The target was an RNA-binding S4 domain-containing protein from Alphaproteobacteria, possibly a single domain of it.

Target sequence: MKPGKTRADVALVDRGLVESRAKAQALLMAGQVFSKEARITKAGQMIGDDQPLRCAASPIHGFPGVG

Starting antibody Fv: VH: EVQLVESGGGLVQPGGSLRLSCAASGFDISDYDIHWVRQAPGKGLEWVASIDGETGDTSYADSVKGRFTISADTSKNTAYLQMNSLRAEDTAVYYCAREDYKYIGLFYYFIEYWGQGTLVTVSS VL: DIQMTQSPSSLSASVGDRVTITCRASQSIRDLLAWYQQKPGKAPKLLIYSASNLLSGVPSRFSGSRSGTDFTLTISSLQPEDFATYYCQQDYSLPFTFGQGTKVEIK

This is the structural model for those sequences.
């Protein structure tokens, strides 16, 4: 089976990068979502299952550094 | 008024080629995803291919990968489906459709606008 | 690929009947499911997107609901113009996939 593609806002939620589609869309519209160096701004943009995603203000660790 | 008009269907022999056109009016195809969906006579709907009008990214169903190519010409506001190595099972009405979006507290995406379809018959 | 299993394949009903059509996804698709109506010789017509959102201009007798991976289209009081074939479609991921359809015929 070849990798599929999932909408960016859904992919962010499914990968655990954000907790809801509403928050995912807010981050996408604020320009805070990237695939490598490419900014992803369209909530409905199709994202490959193997295509990396990151948030500029990702809560991955839960405790961003002070400053 | 949003319109999509397919053309280029016809009778073709197995192994032949055909190019379908999807002429768009009332919007710029560079702003939307365009999909091709086909329906074999008396059968259900099958998604075939899509192109992201903004990025040019393309996707294909396994059944057509390597044989069909979706493309867009923004100067003509037209999407295309180049079909090569055609088989009898490719016989269908081919629709082009525009994926739309709407904001109702969130952005939602859905396919609302469809063309009338163009018939492709692959037969000896 | 996500398989959409639609039931029944066909049904017969009378004007005024309540009609229920179901669609089951082979995996979670969240609420990303659309319902289409198709009449012979015509393109599909979108009725409902994202499981339960009625498209503008679609009569309020149509409604959609979700329970997990089970989705339902309901027509509360069938009208003569509702005799058609209905398809569900997941738009969660490419490839988009459709149910096999439910033909609603006059009894």
């Amino acid at each position: 089976m070849k990798p599929g593609k999932t909408r960016a806002d859904v992919a962010l939620v499914d990968r655990g990068l954000v907790e809801s589609r509403a928050k995912a869309q807010a981050l996408l519209m604020a320009g805070q979502v990237f695939s490598k160096e490419a900014r992803i701004t369209k909530a409905g943009q199709m994202i490959g299952d193997d295509q990396p995603l990151r948030c500029a203000a990702s809560p991955i660790h839960g405790f961003p550094g002070v400053g | 008024e949003v319109q999509l008009v397919e053309s280029g269907g016809g009778l073709v022999q197995p192994g032949g080629s055909l190019r379908l056109s999807c002429a768009a009016s009332g919007f710029d195809i560079s702003d939307y995803d365009i999909h091709w969906v086909r329906q074999a006579p008396g059968k259900g709907l099958e998604w075939v291919a899509s192109i992201d009008g903004e990025t040019g990214d393309t996707s294909y169903a396994d059944s057509v990968k390597g044989r069909f190519t979706i493309s867009a010409d923004t100067s003509k506001n037209t999407a295309y489906l180049q079909m090569n190595s055609l088989r009898a099972e490719d016989t269908a009405v081919y629709y082009c459709a525009r994926e739309d979006y709407k904001y109702i507290g969130l952005f939602y995406y859905f396919i609302e606008y469809w063309g009338q379809g163009t018939l492709v018959t692959v037969s000896s | 690929d996500i398989q959409m299993t639609q039931s029944p394949s066909s049904l017969s009903a009378s004007v005024g009947d309540r009609v229920t059509i179901t669609c089951r996804a082979s995996q979670s698709i969240r609420d990303l499911l659309a319902w289409y109506q198709q009449k012979p010789g015509k393109a599909p017509k979108l009725l409902i997107y994202s499981a339960s959102n009625l498209l503008s201009g679609v009569p309020s007798r149509f409604s959609g609901s979700r329970s997990g991976t089970d989705f339902t289209l309901t027509i509360s009081s069938l009208q003569p113009e509702d005799f058609a074939t209905y398809y569900c479609q997941q738009d969660y991921s490419l490839p988009f996939t459709f149910g096999q359809g439910t033909k609603v015929e006059i009894k």

The site combined charged residues (K5, R7, D14, R21, K42) with nonpolar surface at V10 and M46, a helical face from R21 to M29, and a loop around G44. Numbering here is sequential along each chain; binder residues carry VH or VL, and unprefixed residues are the target's. All structures and binding effects were computed, not measured. Each variant was made from the baseline, the best design up to that point, and compared with it.

The first variant changed S to P at position 59 of VH and L to Y at position 94 of VL. The serine, in CDR-H2, had hydrogen-bonded to K5, while the leucine, in CDR-L3, had paired backbones with K5 and rested against K5 and M46. For this variant, predicted affinity fell relative to the baseline. Tyrosine kept the leucine's contacts, but proline made none that lasted, and neighbouring VH T58 lost its backbone hydrogen bond to K5. Proline, which lacks a hydroxyl and constrains the backbone, was the likelier cause.

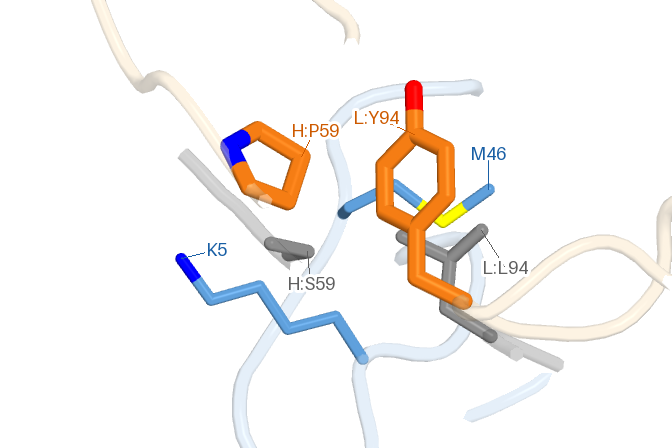
VL L to Y at position 94 and VH S to P at position 59, old side chains gray and new ones orange, with target K5 and M46 in blue. Each close-up shows one of several predicted models, with close polar atoms joined by dashes; the discussion ignores those that don't recur across predictions.

In CDR-H3, VH went from F to L at position 107 and Y to N at position 109. The phenylalanine had covered Q25 and M29; the tyrosine had lain across R7, A43 and G44, hydrogen-bonding to the G44 backbone. The result was a large predicted regression from the baseline. Leucine retained only a backbone hydrogen bond to Q25, and asparagine touched only R7. Removing both rings probably left too much surface uncovered.

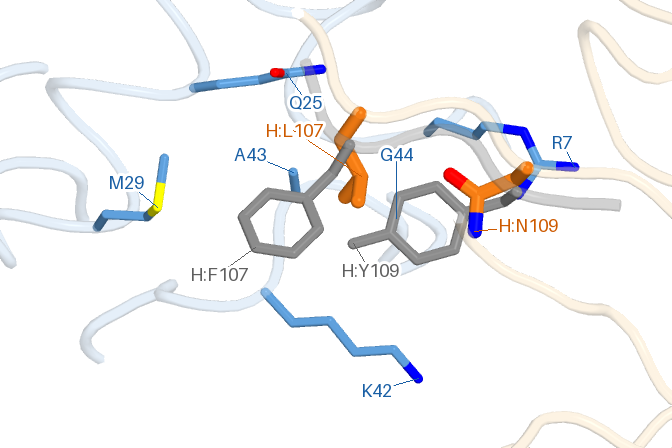
VH Y to N at position 109 and F to L at position 107, with target R7, Q25, M29 and K42 to G44.

Next, F to E at position 107 of VH accompanied F to L at position 96 of VL. The first ring had contacted Q25 and M29, the second M46. Versus the baseline, the pair was predicted to bind worse. Glutamate kept the backbone bond to Q25 but leaned on A43, and leucine only grazed M46 and R7. VH Y109 traded its G44 hydrogen bond for one to D9. The new contacts apparently did not repay the reduced packing on both methionines.

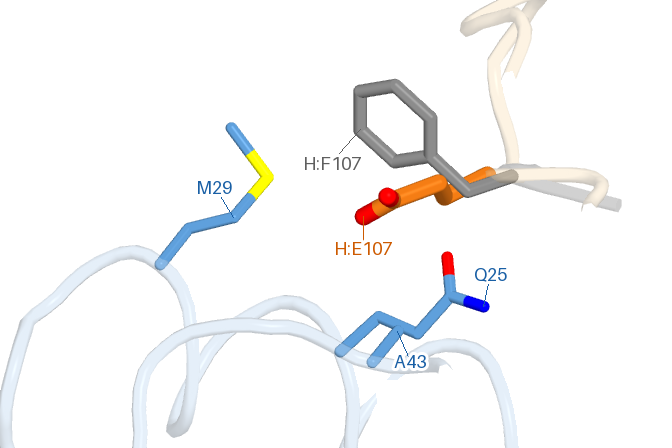
VH F to E at position 107, with target Q25, M29 and A43.

VH then received T to V at position 55, where threonine had scarcely reached Q45, and F to I at position 107, over Q25 and M29. These mutations appeared to leave predicted affinity higher, and both entered the baseline. Valine settled against Q45, while isoleucine held Q25 through backbone and side chain. The M29 contact and a salt bridge from VH D57 to K5 were lost. Swapping threonine's hydroxyl for a methyl may have suited the aliphatic part of Q45, though neither mutation was tested alone.

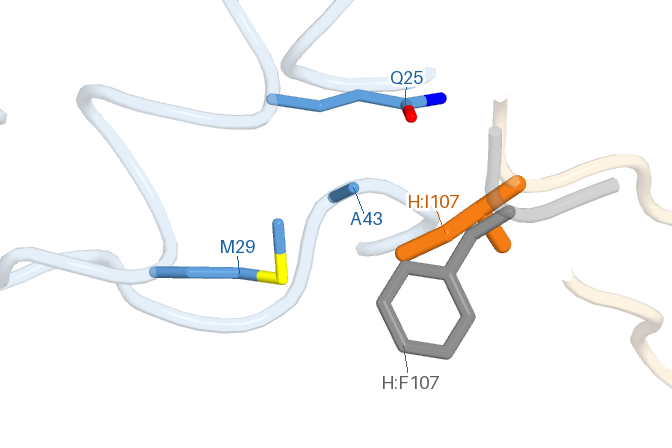
VH F to I at position 107, with target Q25, M29 and A43.

The following variant changed V to Q at position 55 and Y to M at position 109, both in VH. Valine had touched Q45, and tyrosine R7, A43 and G44. Its computed affinity dropped below the baseline's. Glutamine added a hydrogen bond to Q45, and methionine covered the same residues as tyrosine but made no bond to the G44 backbone. That bond may have mattered more than the new one.

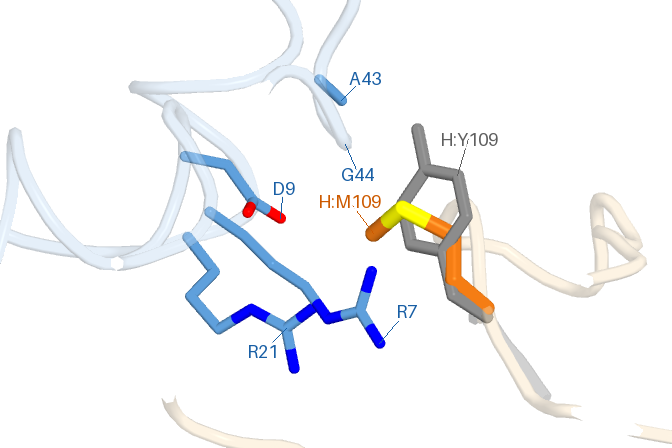
VH Y to M at position 109, with target R7, D9, R21, A43 and G44.

D to I at position 33 of VH, in CDR-H1, was combined with R to I at position 30 of VL, in CDR-L1. The old residues had formed salt bridges with K42 and D14, respectively. The prediction was a step back from the baseline. Both isoleucines made only glancing contact. Although VH E54 took up a bridge to K42, losing the original charge pairs probably outweighed it.

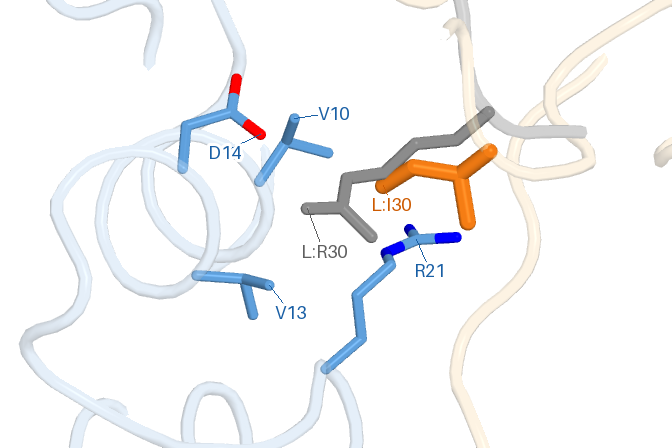
VL R to I at position 30, with target V10, V13, D14 and R21.

Another variant carried I to N at position 107 of VH and F to I at position 96 of VL, replacing side chains that had rested on Q25 and M46, respectively. Against the baseline, it was predicted to bind far worse. No reliable bound arrangement emerged, so contacts could not explain the result.

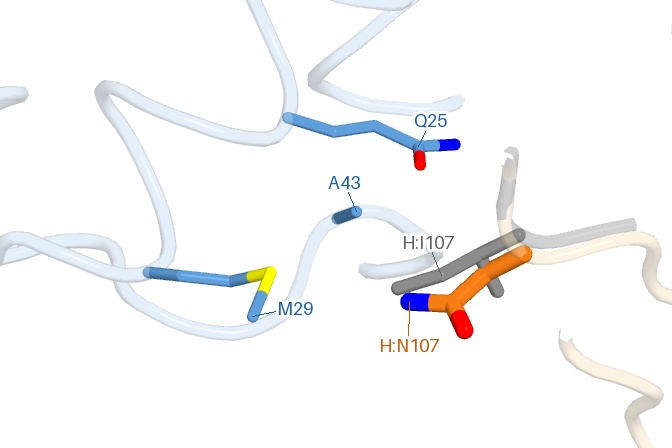
VH I to N at position 107, with target Q25, M29 and A43.

L to I at position 106 of VH came with Y to Q at position 92 of VL. Leucine had lain along R21, A22 and Q25; tyrosine had covered T6, V10 and D14 and hydrogen-bonded to D14. Modelled affinity came out higher, and both mutations were carried forward. Isoleucine stayed on R21 and A22. Glutamine kept V10 and paired its backbone with that of R7, while VL S93 gained a hydrogen bond to T6, and VL R30 and VL L32 added packing. A closer fit of the VL loops plausibly outweighed the loss of the salt bridge between VL D91 and R7.

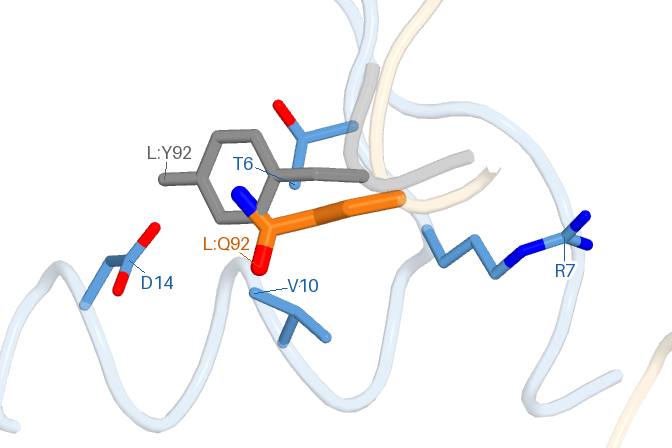
VL Y to Q at position 92, with target T6, R7, V10 and D14.

VH next took D to Y at position 33 and Y to D at position 109. The aspartate had paired with K42, and the tyrosine had spanned R7, A43 and G44. For this exchange, predicted affinity declined from the baseline. VH Y33 reached Q45 and the M46 backbone, and VH D109 formed a salt bridge with R7. However, the A43 and G44 contacts vanished, and R7 lost its bonds to VH E99 and VL D91. The new acid seemed to displace existing partners of R7.

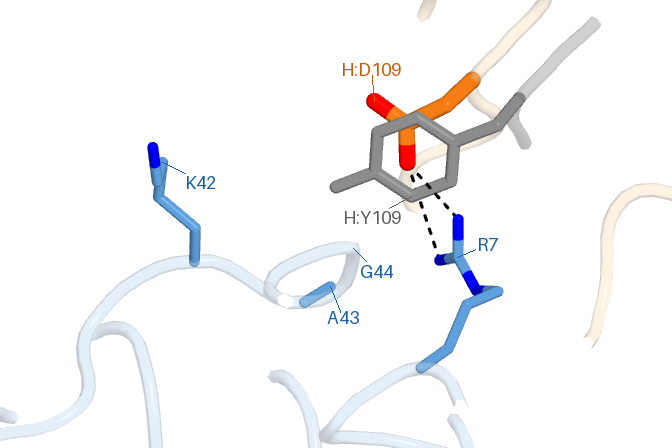
VH Y to D at position 109, with target R7, K42, A43 and G44.

Y to V at position 108 of VH was paired with L to F at position 94 of VL. Tyrosine had only brushed R21, whereas leucine had sat against K5 and M46. This registered as a predicted improvement and became the baseline. Valine had no persistent target contact, phenylalanine preserved the leucine's contacts, and VL R30 gained packing on R21. An aromatic ring can fit well against methionine and the lysine stem, but the contacts did not settle which mutation helped.

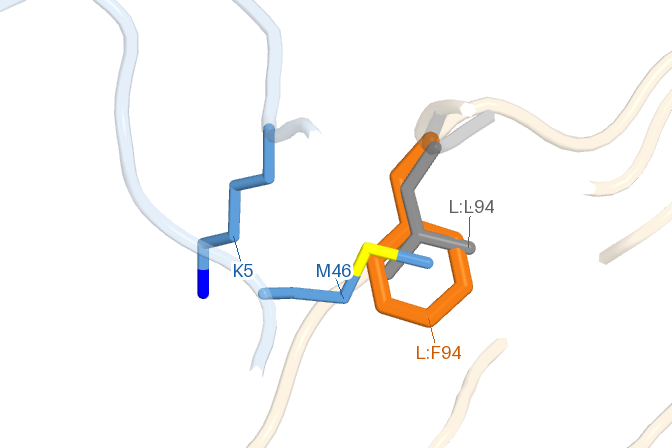
VL L to F at position 94, with target K5 and M46.

Within CDR-L3, VL went from D to E at position 91 and F to Q at position 94. Aspartate had made a backbone hydrogen bond to R7, and phenylalanine had covered K5 and M46. Versus the baseline, weaker binding was predicted. Both positions kept their backbone bonds, but glutamine packed only against M46. VH S59 also lost packing on K5, and VH I106 on R21, suggesting a wider loosening of the interface.

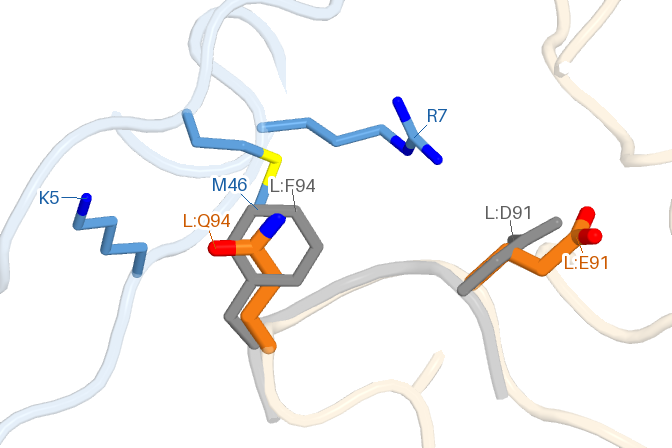
VL F to Q at position 94 and D to E at position 91, with target K5, R7 and M46.

The next mutations were E to Q at position 54 of VH, at the fringe of K42, and F to H at position 94 of VL, on K5 and M46. They seemed to leave predicted affinity about where it was, and the baseline was retained. Glutamine remained peripheral. Histidine kept M46 and the backbone bond to K5 without packing on K5, so that packing appeared dispensable.

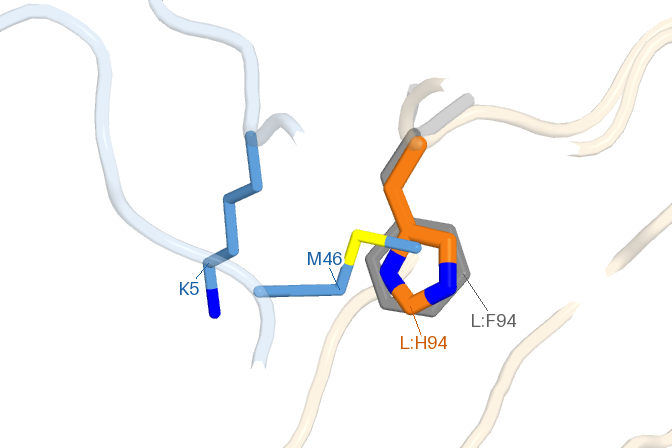
VL F to H at position 94, with target K5 and M46.

Y to P at position 109 of VH was tried with F to Y at position 94 of VL. The old tyrosine had engaged R7, A43 and G44, and the phenylalanine K5 and M46. For this variant, computed affinity stayed roughly level, and the baseline stood. VL Y94 reproduced the phenylalanine's contacts. Proline touched only R7, but VH Y101 now hydrogen-bonded to R7 and lay against G44, perhaps standing in for the missing ring.

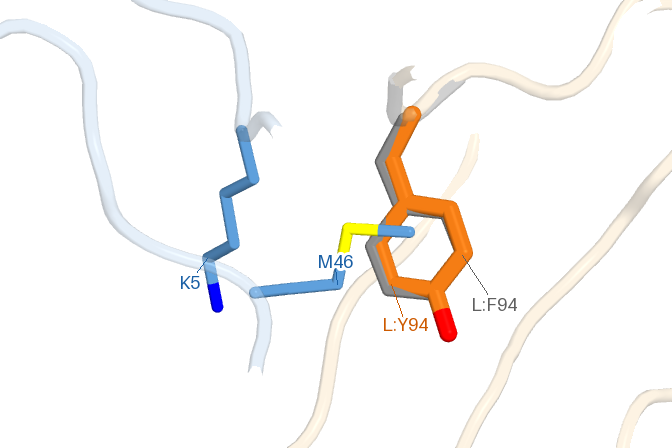
VL F to Y at position 94, with target K5 and M46.

VL then received R to K at position 30 and S to Y at position 93. Arginine had bridged to D14 while touching V10 and R21, and serine had hydrogen-bonded to T6. The computed outcome was a regression from the baseline. Lysine kept D14 and V10 but lost R21; tyrosine spread over G4, K5 and T6 without the hydrogen bond. Conserving charge and adding bulk apparently did not replace those specific contacts.

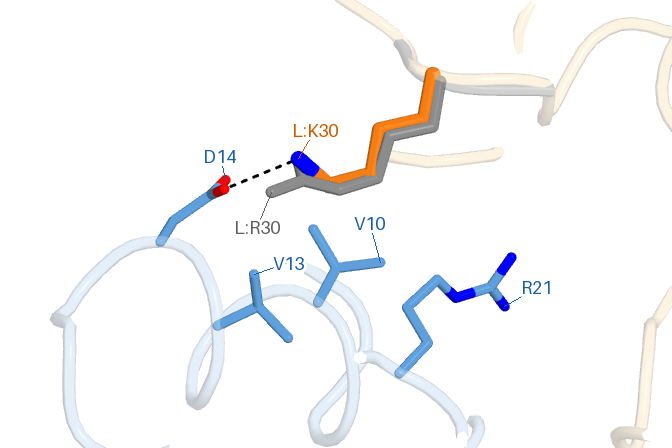
VL R to K at position 30, with target V10, V13, D14 and R21.

I to Y at position 106 of VH accompanied L to Q at position 32 of VL. In this baseline, isoleucine had contacted R21, A22 and Q25, and leucine V10 and R21. Compared with it, the variant was predicted to bind much worse. Tyrosine reached the same helical residues, while glutamine hydrogen-bonded to R21 but left V10. Lost nonpolar cover on V10, or excess bulk against the helix, could have been responsible.

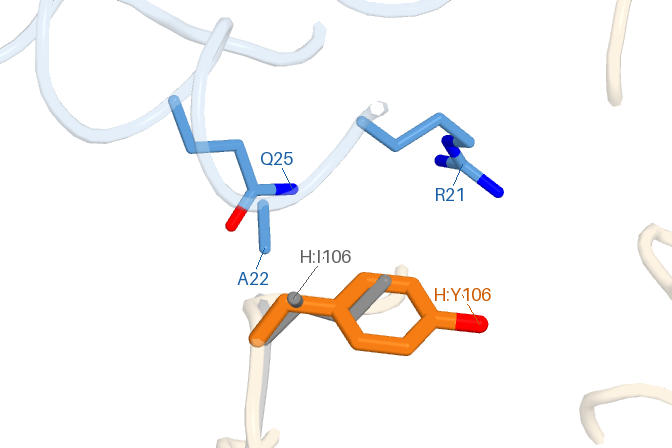
VH I to Y at position 106, with target R21, A22 and Q25.

In VH, D to T at position 33 and S to V at position 59 replaced a salt-bridge partner of K42 and a hydrogen-bond partner of K5. They left modelled affinity far below the baseline's. Threonine merely skimmed M46, and valine rested on K5 and M46 with no hydrogen bond. Although VH E54 again picked up K42, both lysines probably preferred their original polar partners.

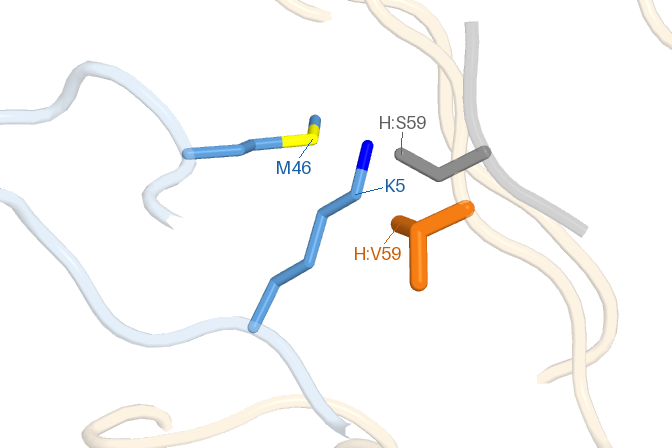
VH S to V at position 59, with target K5 and M46.

I to S at position 106 of VH was combined with Q to H at position 92 of VL. Isoleucine had covered R21, A22 and Q25, and glutamine had held V10 and the R7 backbone. For this variant, predicted affinity fell steeply from the baseline. Histidine preserved the glutamine's contacts, but serine hardly reached Q25, and VL R30 lost its packing on V10 and R21. Uncovering the helical face was the likeliest explanation.

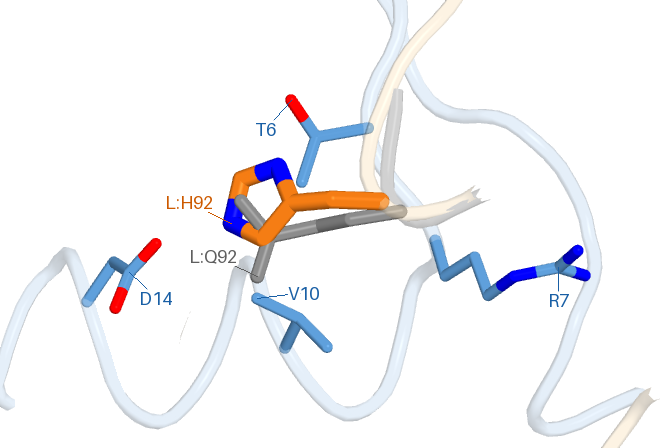
VL Q to H at position 92, with target T6, R7, V10 and D14.

The best design overall carried, in VH, T to V at position 55, L to I at position 106, F to I at position 107 and Y to V at position 108. In VL it carried Y to Q at position 92 and L to F at position 94. It was predicted to bind far better than the start, with a confidently modelled interface.

Final design: VH: EVQLVESGGGLVQPGGSLRLSCAASGFDISDYDIHWVRQAPGKGLEWVASIDGEVGDTSYADSVKGRFTISADTSKNTAYLQMNSLRAEDTAVYYCAREDYKYIGIIVYFIEYWGQGTLVTVSS VL: DIQMTQSPSSLSASVGDRVTITCRASQSIRDLLAWYQQKPGKAPKLLIYSASNLLSGVPSRFSGSRSGTDFTLTISSLQPEDFATYYCQQDQSFPFTFGQGTKVEIK

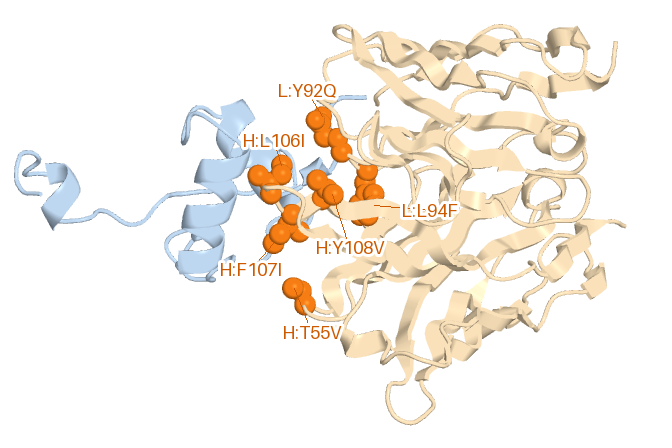
The final complex, with the target pale blue, the binder pale orange and side chains that differ from the start as orange spheres.

Because mutations came in pairs, preferences at single positions remained inferences. The predictions favored polar partners for the target's charges: VH D33 and VH D52 at K42, VH E99 at R7, VH S59 at K5, and VL R30 at D14. CDR-L3 held K5 to R7 through backbone bonds and a hydrogen bond from VL S93 to T6. Around these, the predictions favored branched nonpolar side chains at VH 55, 106 and 107 and VL 32, and rings at VL 94 and 96 against M46. VL 94 appeared to accept phenylalanine, tyrosine or histidine. Tyrosine suited VH 109, whose replacement was tolerated only when VH Y101 engaged R7 and G44.

The changes to avoid, on these predictions, were removing the acid at VH 33 or the serine at VH 59, shrinking VL F96, adding a competing acid beside R7, and putting polar side chains at VH 106, VH 107 or VL 32.